Side-chain changes in a minibinder against a HAD family phosphatase

The binder covered a patch of loops and flanking helices on a HAD family phosphatase from Eubacteriales. One loop presented a hydrophobic run of leucine, proline and tryptophan. Another offered exposed backbone with glutamates on either side, and a nearby helix carried arginine and lysine side chains.

Target sequence: MGTRLIALDLDGTLLNEKMHVSEKTRQVMELCAQRGIEIVPATGRALPAVPEEVLSLPGVHYGIFTNGAVVRDFGKNTWVSESCLSWEETIRVIEVLRRHPVIYDMYVSEGGVSETRLLAQLEEYGIPERECAYIRATRRAVTDMVEYLREKKCPVQKMNLNFKDRESKQAVRAKLEAMPEVLVTSSLPWNLELNAAGITKGSGLRNLCQYLGIEAEETMAFGDGENDWPMLEAAGIGVAMENGAPFLKERADRIAASNREDGVAEAIRRWVLI

Starting binder, a 70-residue protein with three helices: MDIEEAKKKIYAQVKRSYEYLAFKYNNLDEEEFYKFNDELNKELDKFKDDFEKKIEFLRKKIEEIKEKMK

Predicted structure:
């Protein structure tokens, strides 16, 4: 069976160490597009935070965002799927969070939302100055996220949590993992990410494949982090990056060169574009 | 924001930057990261103490300059 769809994590996978898509990789994507192979970004990032250079790649007609909470069909300008936390579930999460030293925000269809008091604390949590400016520029600041949710009654794609120390992270994680409606993941020692239960990049990939009539055996997926495992497992061929987590490399079907060496492009040339 | 509050923010940002570099570029697991983090905190305490001494030295020099210019 030939490959019809390639799902790609962004950070540490498609994006090189300079946070760009190399010219070599863009050329490989063009070759894939000429063969009708779907190139699918699959990221924890929300759609507005995805670089235009990724969205403009040849062959990109769909995307998996916020760790699988939403799957987009760009051609029809519609959501293939939306699997979010309810506003009520999110309020229950916030009631836990506000009792602990943690900065949190939430991503809704209108973009990222956080509280004025939390946005005032970014530097105290060690967030670099340039990132602080970016967060303040892109998050809608509200006085009270709970009141925002009661008014808007909007679904929440993902929450991002940042901690000062291990103790705070472990205490909050234990409480959140006791909530059956929430999936808790971590990509850095000082963060947690929250999605609706069962929602992963893997569930996003399965939803997209069902929508397109593509069998799992016709897919290839690339990732570098432990949060990519559900996607690699769901794909016909799961590929871990050499720079990826040891857990992922031990379980993947194949290993590609690092993102610093255009590992995605080299793997596609070798295994797909023969 | 007073100067002591500003210093705490700067120290937190420096610490997180080193934590990020150590974690991402050395493929640390979480246990290894926290052992590194314990050592980093010890070194940052030494840095803070040295930095405070340098700040106080410079402050005294500024006062000396102002007194000479009277």
């Amino acid at each position: 069976m030939g490959t019809r769809l390639i799902a790609l994590d962004l950070d540490g996978t498609l994006l090189n160490e300079k946070m760009h898509v190399s010219e070599k990789t863009r050329q490989v994507m063009e070759l894939c597009a000429q063969r009708g192979i779907e190139i699918v970004p699959a990221t924890g990032r929300a759609l507005p935070a995805v670089p235009e250079e990724v969205l403009s790649l040849p062959g990109v007609h769909y995307g998996i965002f916020t760790n699988g909470a939403v799957v987009r069909d760009f051609g029809k300008n519609t959501w293939v799927s939306e699997s979010c936390l309810s506003w009520e579930e999110t309020i229950r999460v916030i009631e836990v969070l506000r009792r602990h030293p943690v900065i949190y925000d939430m991503y809704v269809s209108e973009g990222g939302v956080s509280e004025t008091r939390l946005l005032a604390q970014l530097e105290e949590y060690g967030i670099p100055e340039r990132e602080c400016a970016y967060i303040r520029a892109t998050r809608r600041a509200v006085t009270d996220m709970v009141e925002y949710l009661r008014e808007k009654k909007c679904p929440v794609q993902k929450m991002n949590l940042n901690f000062k120390d291990r103790e705070s992270k472990q205490a909050v994680r234990a409480k959140l993992e006791a909530m059956p409606e929430v999936l808790v993941t971590s990509s850095l020692p000082w963060n947690l990410e929250l999605n609706a239960a069962g929602i992963t990049k893997g569930s996003g990939l399965r939803n997209l494949c069902q929508y397109l009539g593509i069998e799992a055996e016709e897919t290839m997926a690339f990732g570098d982090g432990e949060n990519d495992w559900p996607m690699l497992e769901a794909a016909g061929i799961g590929v871990a990056m050499e720079n990826g987590a040891p857990f992922l490399k031990e379980r993947a079907d194949r290993i590609a060169a690092s993102n610093r060496e255009d590992g995605v492009a080299e793997a596609i040339r070798r295994w797909v574009l023969i | 924001m007073d100067i002591e509050e500003a210093k705490k923010k700067i120290y937190a940002q420096v610490k997180r930057s080193y934590e990020y570099l150590a974690f991402k570029y050395n493929n640390l697991d979480e246990e290894e990261f926290y052992k590194f983090n314990d050592e980093l905190n010890k070194e940052l305490d030494k840095f803070k103490d040295d930095f405070e001494k340098k700040i106080e030295f410079l402050r005294k020099k500024i006062e000396e300059i102002k007194e000479k210019m009277k």

All structures and binding outcomes described here were computed, not measured.

At the start, binder helix 1 made most of the contacts. K9 lay against target E123, while Q13 touched target E123 and G126 and hydrogen-bonded to the backbone of I127. R16 rested on target G126 and W190 and bonded to the backbone of Y125 and F163. Binder E19, Y20 and F23, with F33 from helix 2, gathered around target L188, P189 and W190. Y34, also on helix 2, leaned on target R166 and bonded to the backbone of P189. Each design was compared with its parent, the best sequence up to that point.

The first design, K9Y/Y34E, was predicted to bind worse than the starting binder. It removed a positive charge beside target E123 and an aromatic ring from between target R166 and P189. Either loss could have mattered, but the variant had no reliable placement from which to read new contacts.

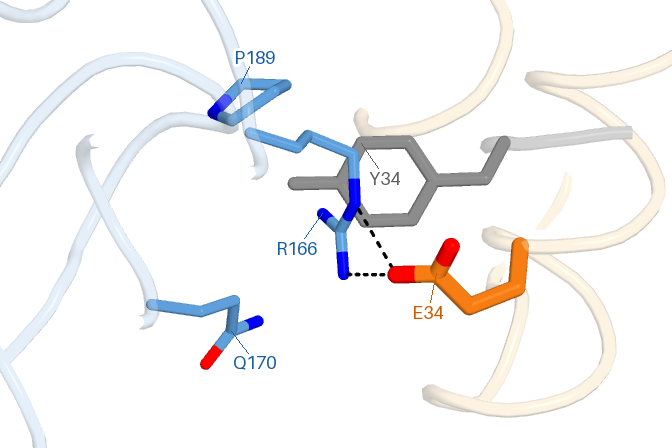
Binder Y34E near target R166, Q170 and P189, with the old side chain in gray, the new one in orange and target residues in blue. Each close-up shows one of several predicted models, with close polar atoms joined by dashes; the discussion ignores those that don't recur across predictions.

N26Y/I65L/K66E also underperformed in silico. Neither N26 on helix 1 nor I65 and K66 on helix 3 had held a consistent contact with the target, and the variant's position was uncertain. The contacts did not explain this result.

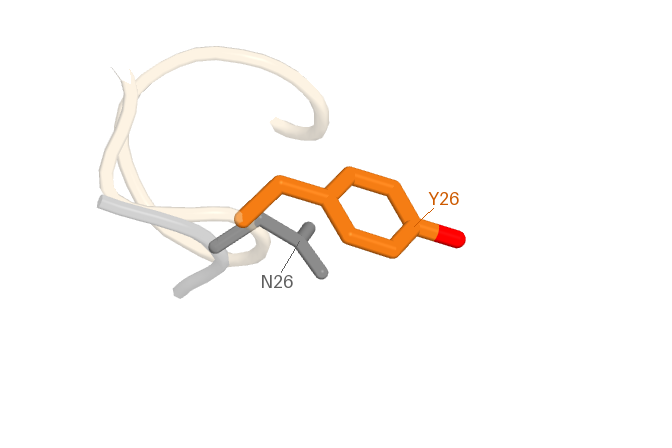
Binder N26Y, with no target residue near enough to draw.

For A12F/E19R, the predicted effect was negative. On helix 1, A12 had only grazed target E123, E124 and G126, while E19 had rested against target W190. No dependable complex emerged. Phenylalanine may have been too bulky so near the loop, or reversing the charge at position 19 may have disturbed the surroundings of binder R16.

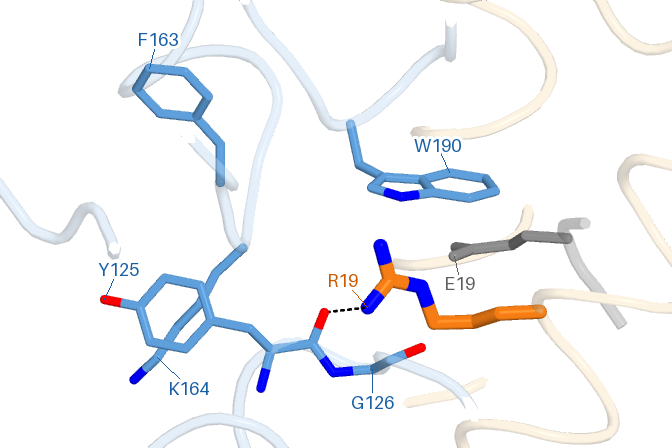
Binder E19R with target Y125, G126, F163, K164 and W190.

With R16Y/E19F, the modelled interaction got weaker. Both original residues had touched target W190, and the variant could not be placed with confidence. Aromatic rings can pack well against tryptophan, but tyrosine cannot reproduce the way arginine donates hydrogen bonds to several backbone carbonyls, which may have been the greater cost.

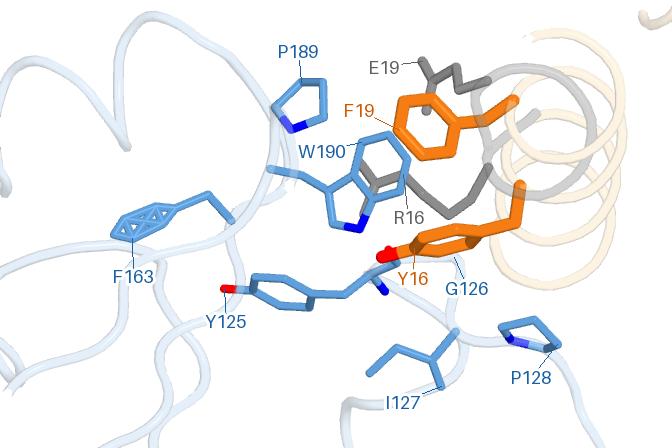
Binder R16Y/E19F overlaid on the parent's pose, near target Y125, G126, F163 and W190.

N37E/D45E/I65L outperformed the starting binder in silico and became the parent. On helix 2, N37 had lacked a stable partner, whereas E37 formed a salt bridge with target R166. The unchanged binder D38 also gained a salt bridge to that arginine, while Y34 lost its hydrogen bond to target P189. Positions 45 and 65 made no regular target contact before or after. Acidic groups meeting R166 offered the likeliest explanation, although N37E was never tested alone.

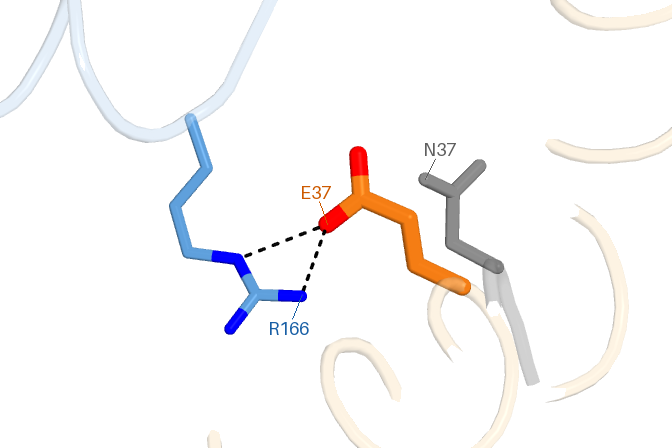
Binder N37E beside target R166.

Q13Y/R16V was predicted to bind far worse than this new parent. Q13 had bonded to target E129 and the backbone of I127, and R16 to the backbone of target Y125 and F163. The variant found no convincing binding position. Valine is short and has no side-chain donors, and tyrosine is bulkier than glutamine, so the pair probably dismantled this polar network.

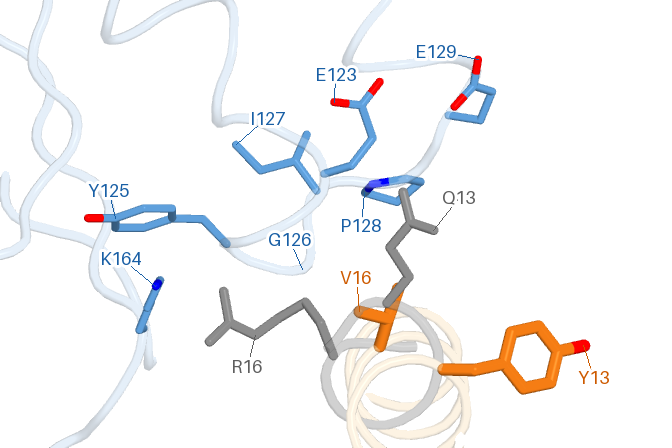
Binder Q13Y/R16V with target E123, Y125, G126, I127 and E129.

The predicted effect of R16Q/D29E was strongly negative. D29, in a binder loop, had no lasting target contact, which made R16Q the more obvious suspect. Glutamine can donate hydrogen bonds, but it lacks the charge and reach of the arginine that had lain along target G126 and W190. Without a trustworthy model of the complex, that remained an inference.

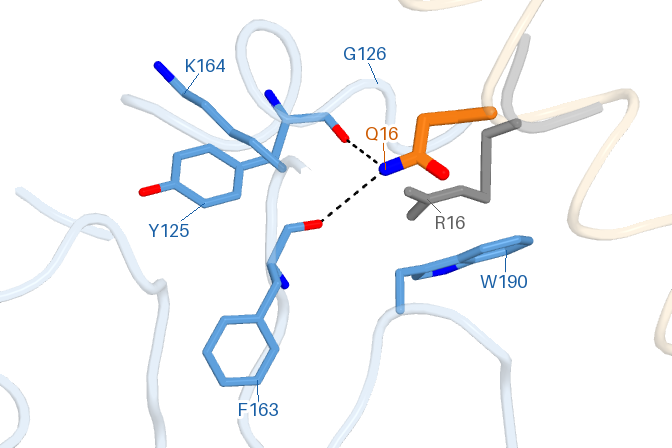
Binder R16Q with target Y125, G126, F163, K164 and W190.

F23P/D29N/Y34F made the modelled interaction much weaker. F23 had covered target L188 and P189, Y34 had lain against target R166, and D29 had no regular partner. The new contacts could not be established. Proline lacks the backbone NH needed for helical hydrogen bonding and may have distorted helix 1, though the other substitutions could also have contributed.

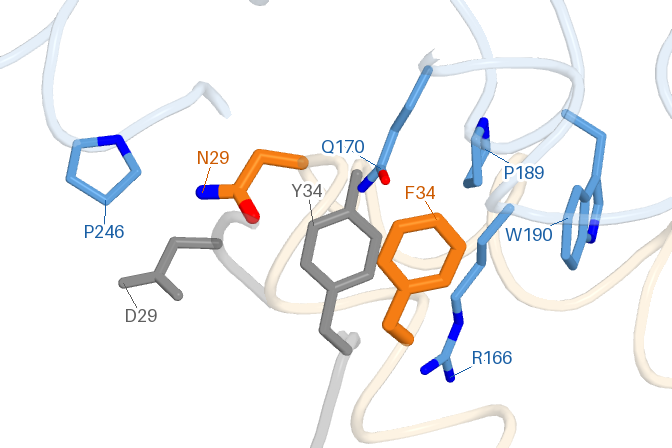
Binder Y34F and D29N with target R166, Q170, P189, W190 and P246.

Y11K/K68R underperformed by a wide margin in silico. Neither Y11 on helix 1 nor K68 on helix 3 had steadily engaged the target, yet the variant had no well-defined bound position. The interface offered no explanation, though losing the tyrosine might have affected the binder's own packing.

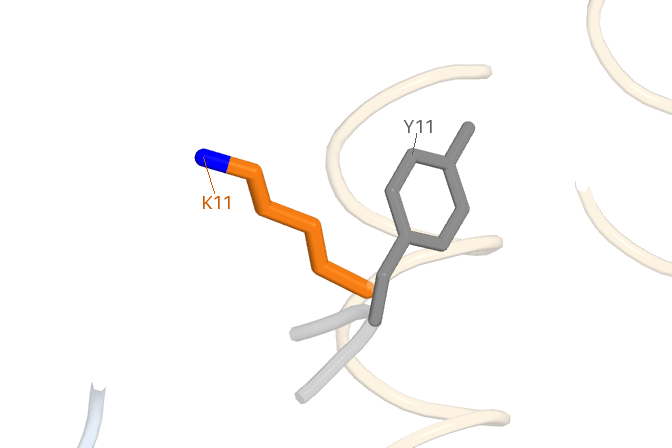
Binder Y11K, with no target residue within drawing distance.

F23V/K66E was predicted to be helpful, and both substitutions were carried forward. Where F23 had touched target L188 and P189, the smaller V23 sat against P189 and W190. Elsewhere, binder E30 gained a salt bridge with target K169, and R16 lost its bond to the backbone of target Y125. Position 66 still had no consistent target contact. A compact hydrophobic side chain may have let the binder settle differently on the loop, but its share could not be separated from that of K66E.

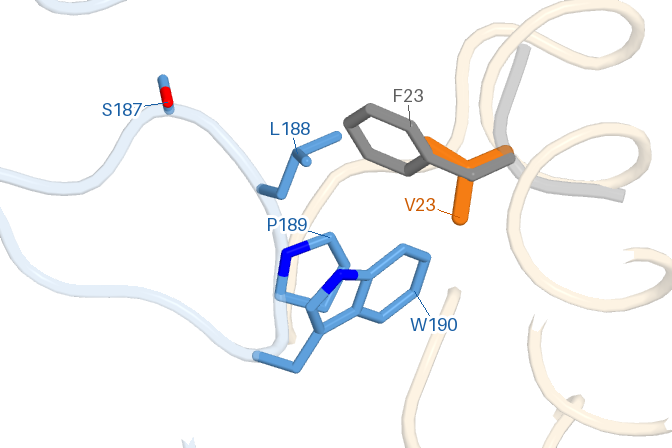
Binder F23V with target S187, L188, P189 and W190.

E30W/F33W was predicted to be very harmful. On helix 2, it removed the carboxylate that had just paired with target K169 and enlarged the ring resting on target P189 and W190. The resulting complex was too uncertain to interpret. A lost charge pair and crowding at the hydrophobic loop were both plausible causes.

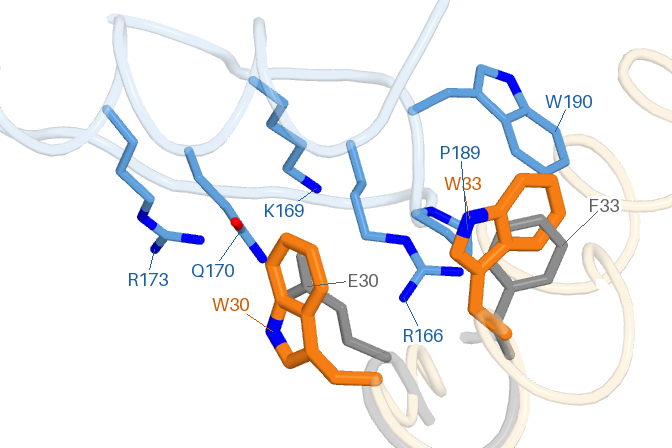
Binder E30W/F33W overlaid on the parent's pose, near target K169, R173, P189 and W190.

After Y25F/N27E, the modelled interaction was far weaker. Y25 on helix 1 had only brushed target R260, and N27 in the following loop had skimmed target E242, N243, G244, P246 and K249. The variant was not reliably placed. A new negative charge near E242 might have been unfavorable, but such light contacts did not account for so large a change.

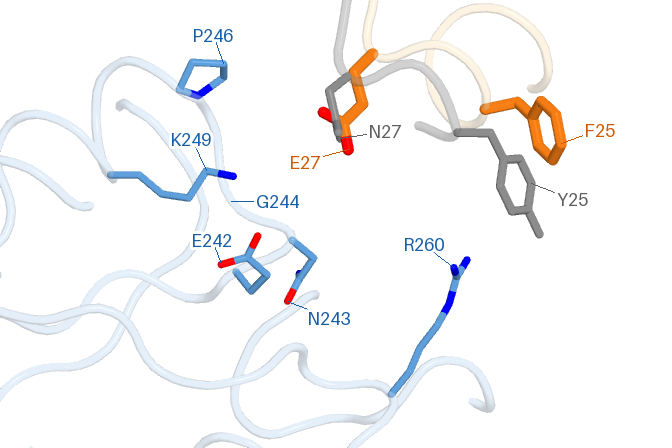
Binder Y25F/N27E with target E242, N243, G244, P246, K249 and R260.

A12E/S17Y/K24F heavily underperformed the parent in silico. All three helix 1 positions had made glancing contacts: A12 with target E123, E124 and G126, S17 with target P128, and K24 with target L188 and D224. No clear binding arrangement was found. Glutamate may have been repelled by its acidic neighbors, and the new rings may have lacked room.

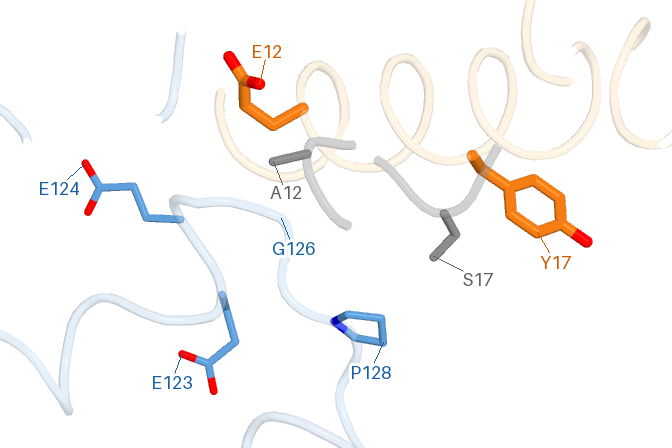
Binder A12E and S17Y overlaid on the parent's pose, near target E123, E124, G126 and P128.

A12N/E19N/L40I was likewise predicted to bind much worse. It enlarged the alanine near target G126, shortened the side chain lying on target W190, and altered a helix 2 residue with no stable target contact. The variant's contacts were unresolved. Asparagine favors helices less than alanine or glutamate does, so helix 1 may have suffered along with the packing.

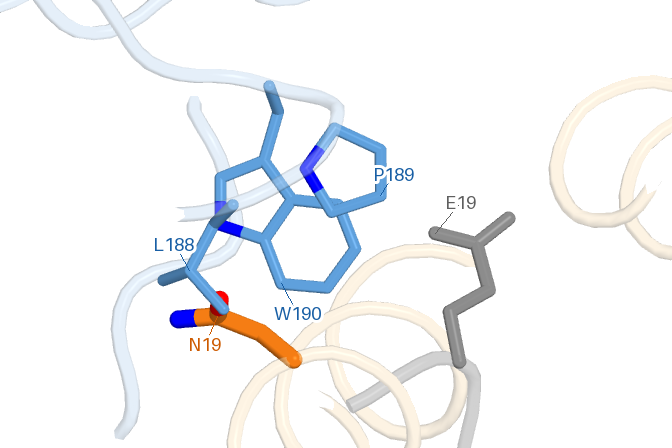
Binder E19N overlaid on the parent's pose, near target L188, P189 and W190.

F36L/F51I had a strongly positive predicted effect, and this design became the parent. Neither position 36 on helix 2 nor position 51 on helix 3 held a persistent target contact before or after, so direct contacts did not explain the gain. Smaller aliphatic side chains may have changed how the helices fitted together and presented the binding face.

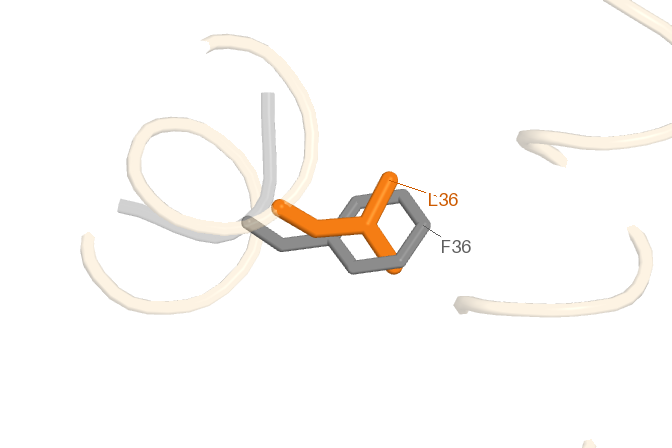
Binder F36L, with no target residue close enough to show.

K8G/K9Y/Y34E was predicted to be highly harmful. K8 had no regular partner, but K9 had lain against target E123 and E124, and Y34 had met target R166 through packing and a backbone hydrogen bond. The variant gave no credible complex. Glycine may have loosened helix 1, although K9Y/Y34E had already underperformed without it, suggesting that at least one of those two original side chains was useful.

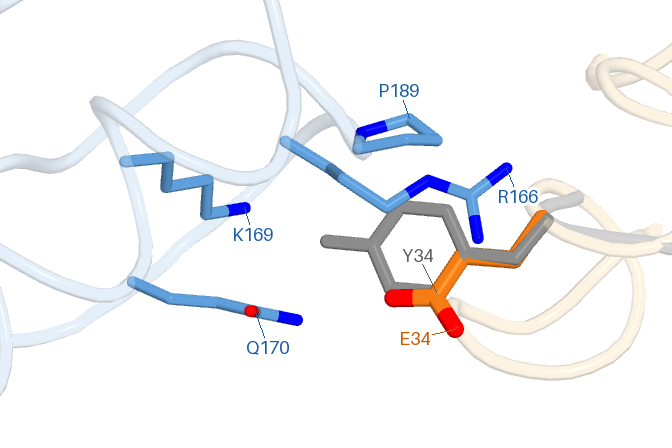
Binder Y34E overlaid on the parent's pose, near target R166, K169, Q170 and P189.

The best design overall carried F23V/F36L/N37E/D45E/F51I/I65L/K66E. It was predicted to bind far better than the starting binder, with a confidently modelled interface.

Final sequence: MDIEEAKKKIYAQVKRSYEYLAVKYNNLDEEEFYKLEDELNKELEKFKDDIEKKIEFLRKKIEELEEKMK

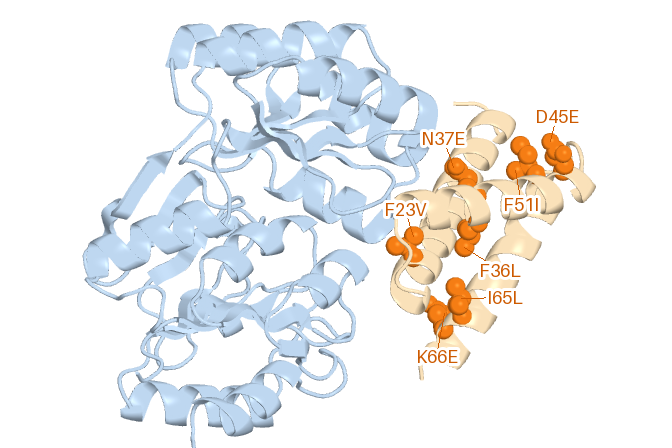
The whole final complex, with the target in pale blue, the binder in pale orange and side chains that differ from the start as orange spheres.

Against this target, the predictions favored three groups of contacts. On helix 1, the binder kept a positive K9 beside target E123 and E124, a polar Q13 bonding to target I127 and E129, and a long R16 lying on target G126 and W190. Around target L188, P189 and W190, the favored arrangement combined aromatic Y20 and F33, a compact hydrophobic V23 and the side chain of E19. On helix 2, acidic residues matched the target's basic helix: E30 paired with K169 and R173, and E37 and D38 with R166, against which the binder's aromatic Y34 also rested. Away from these contacts, the predictions preferred L36 and I51 together over the two phenylalanines.

The predictions disfavored designs that replaced R16 or E19, enlarged A12, put proline or glycine in helix 1, or introduced large aromatic residues along the binding face. Because every design combined substitutions, these preferences applied most firmly to the combinations tested and more tentatively to any single position.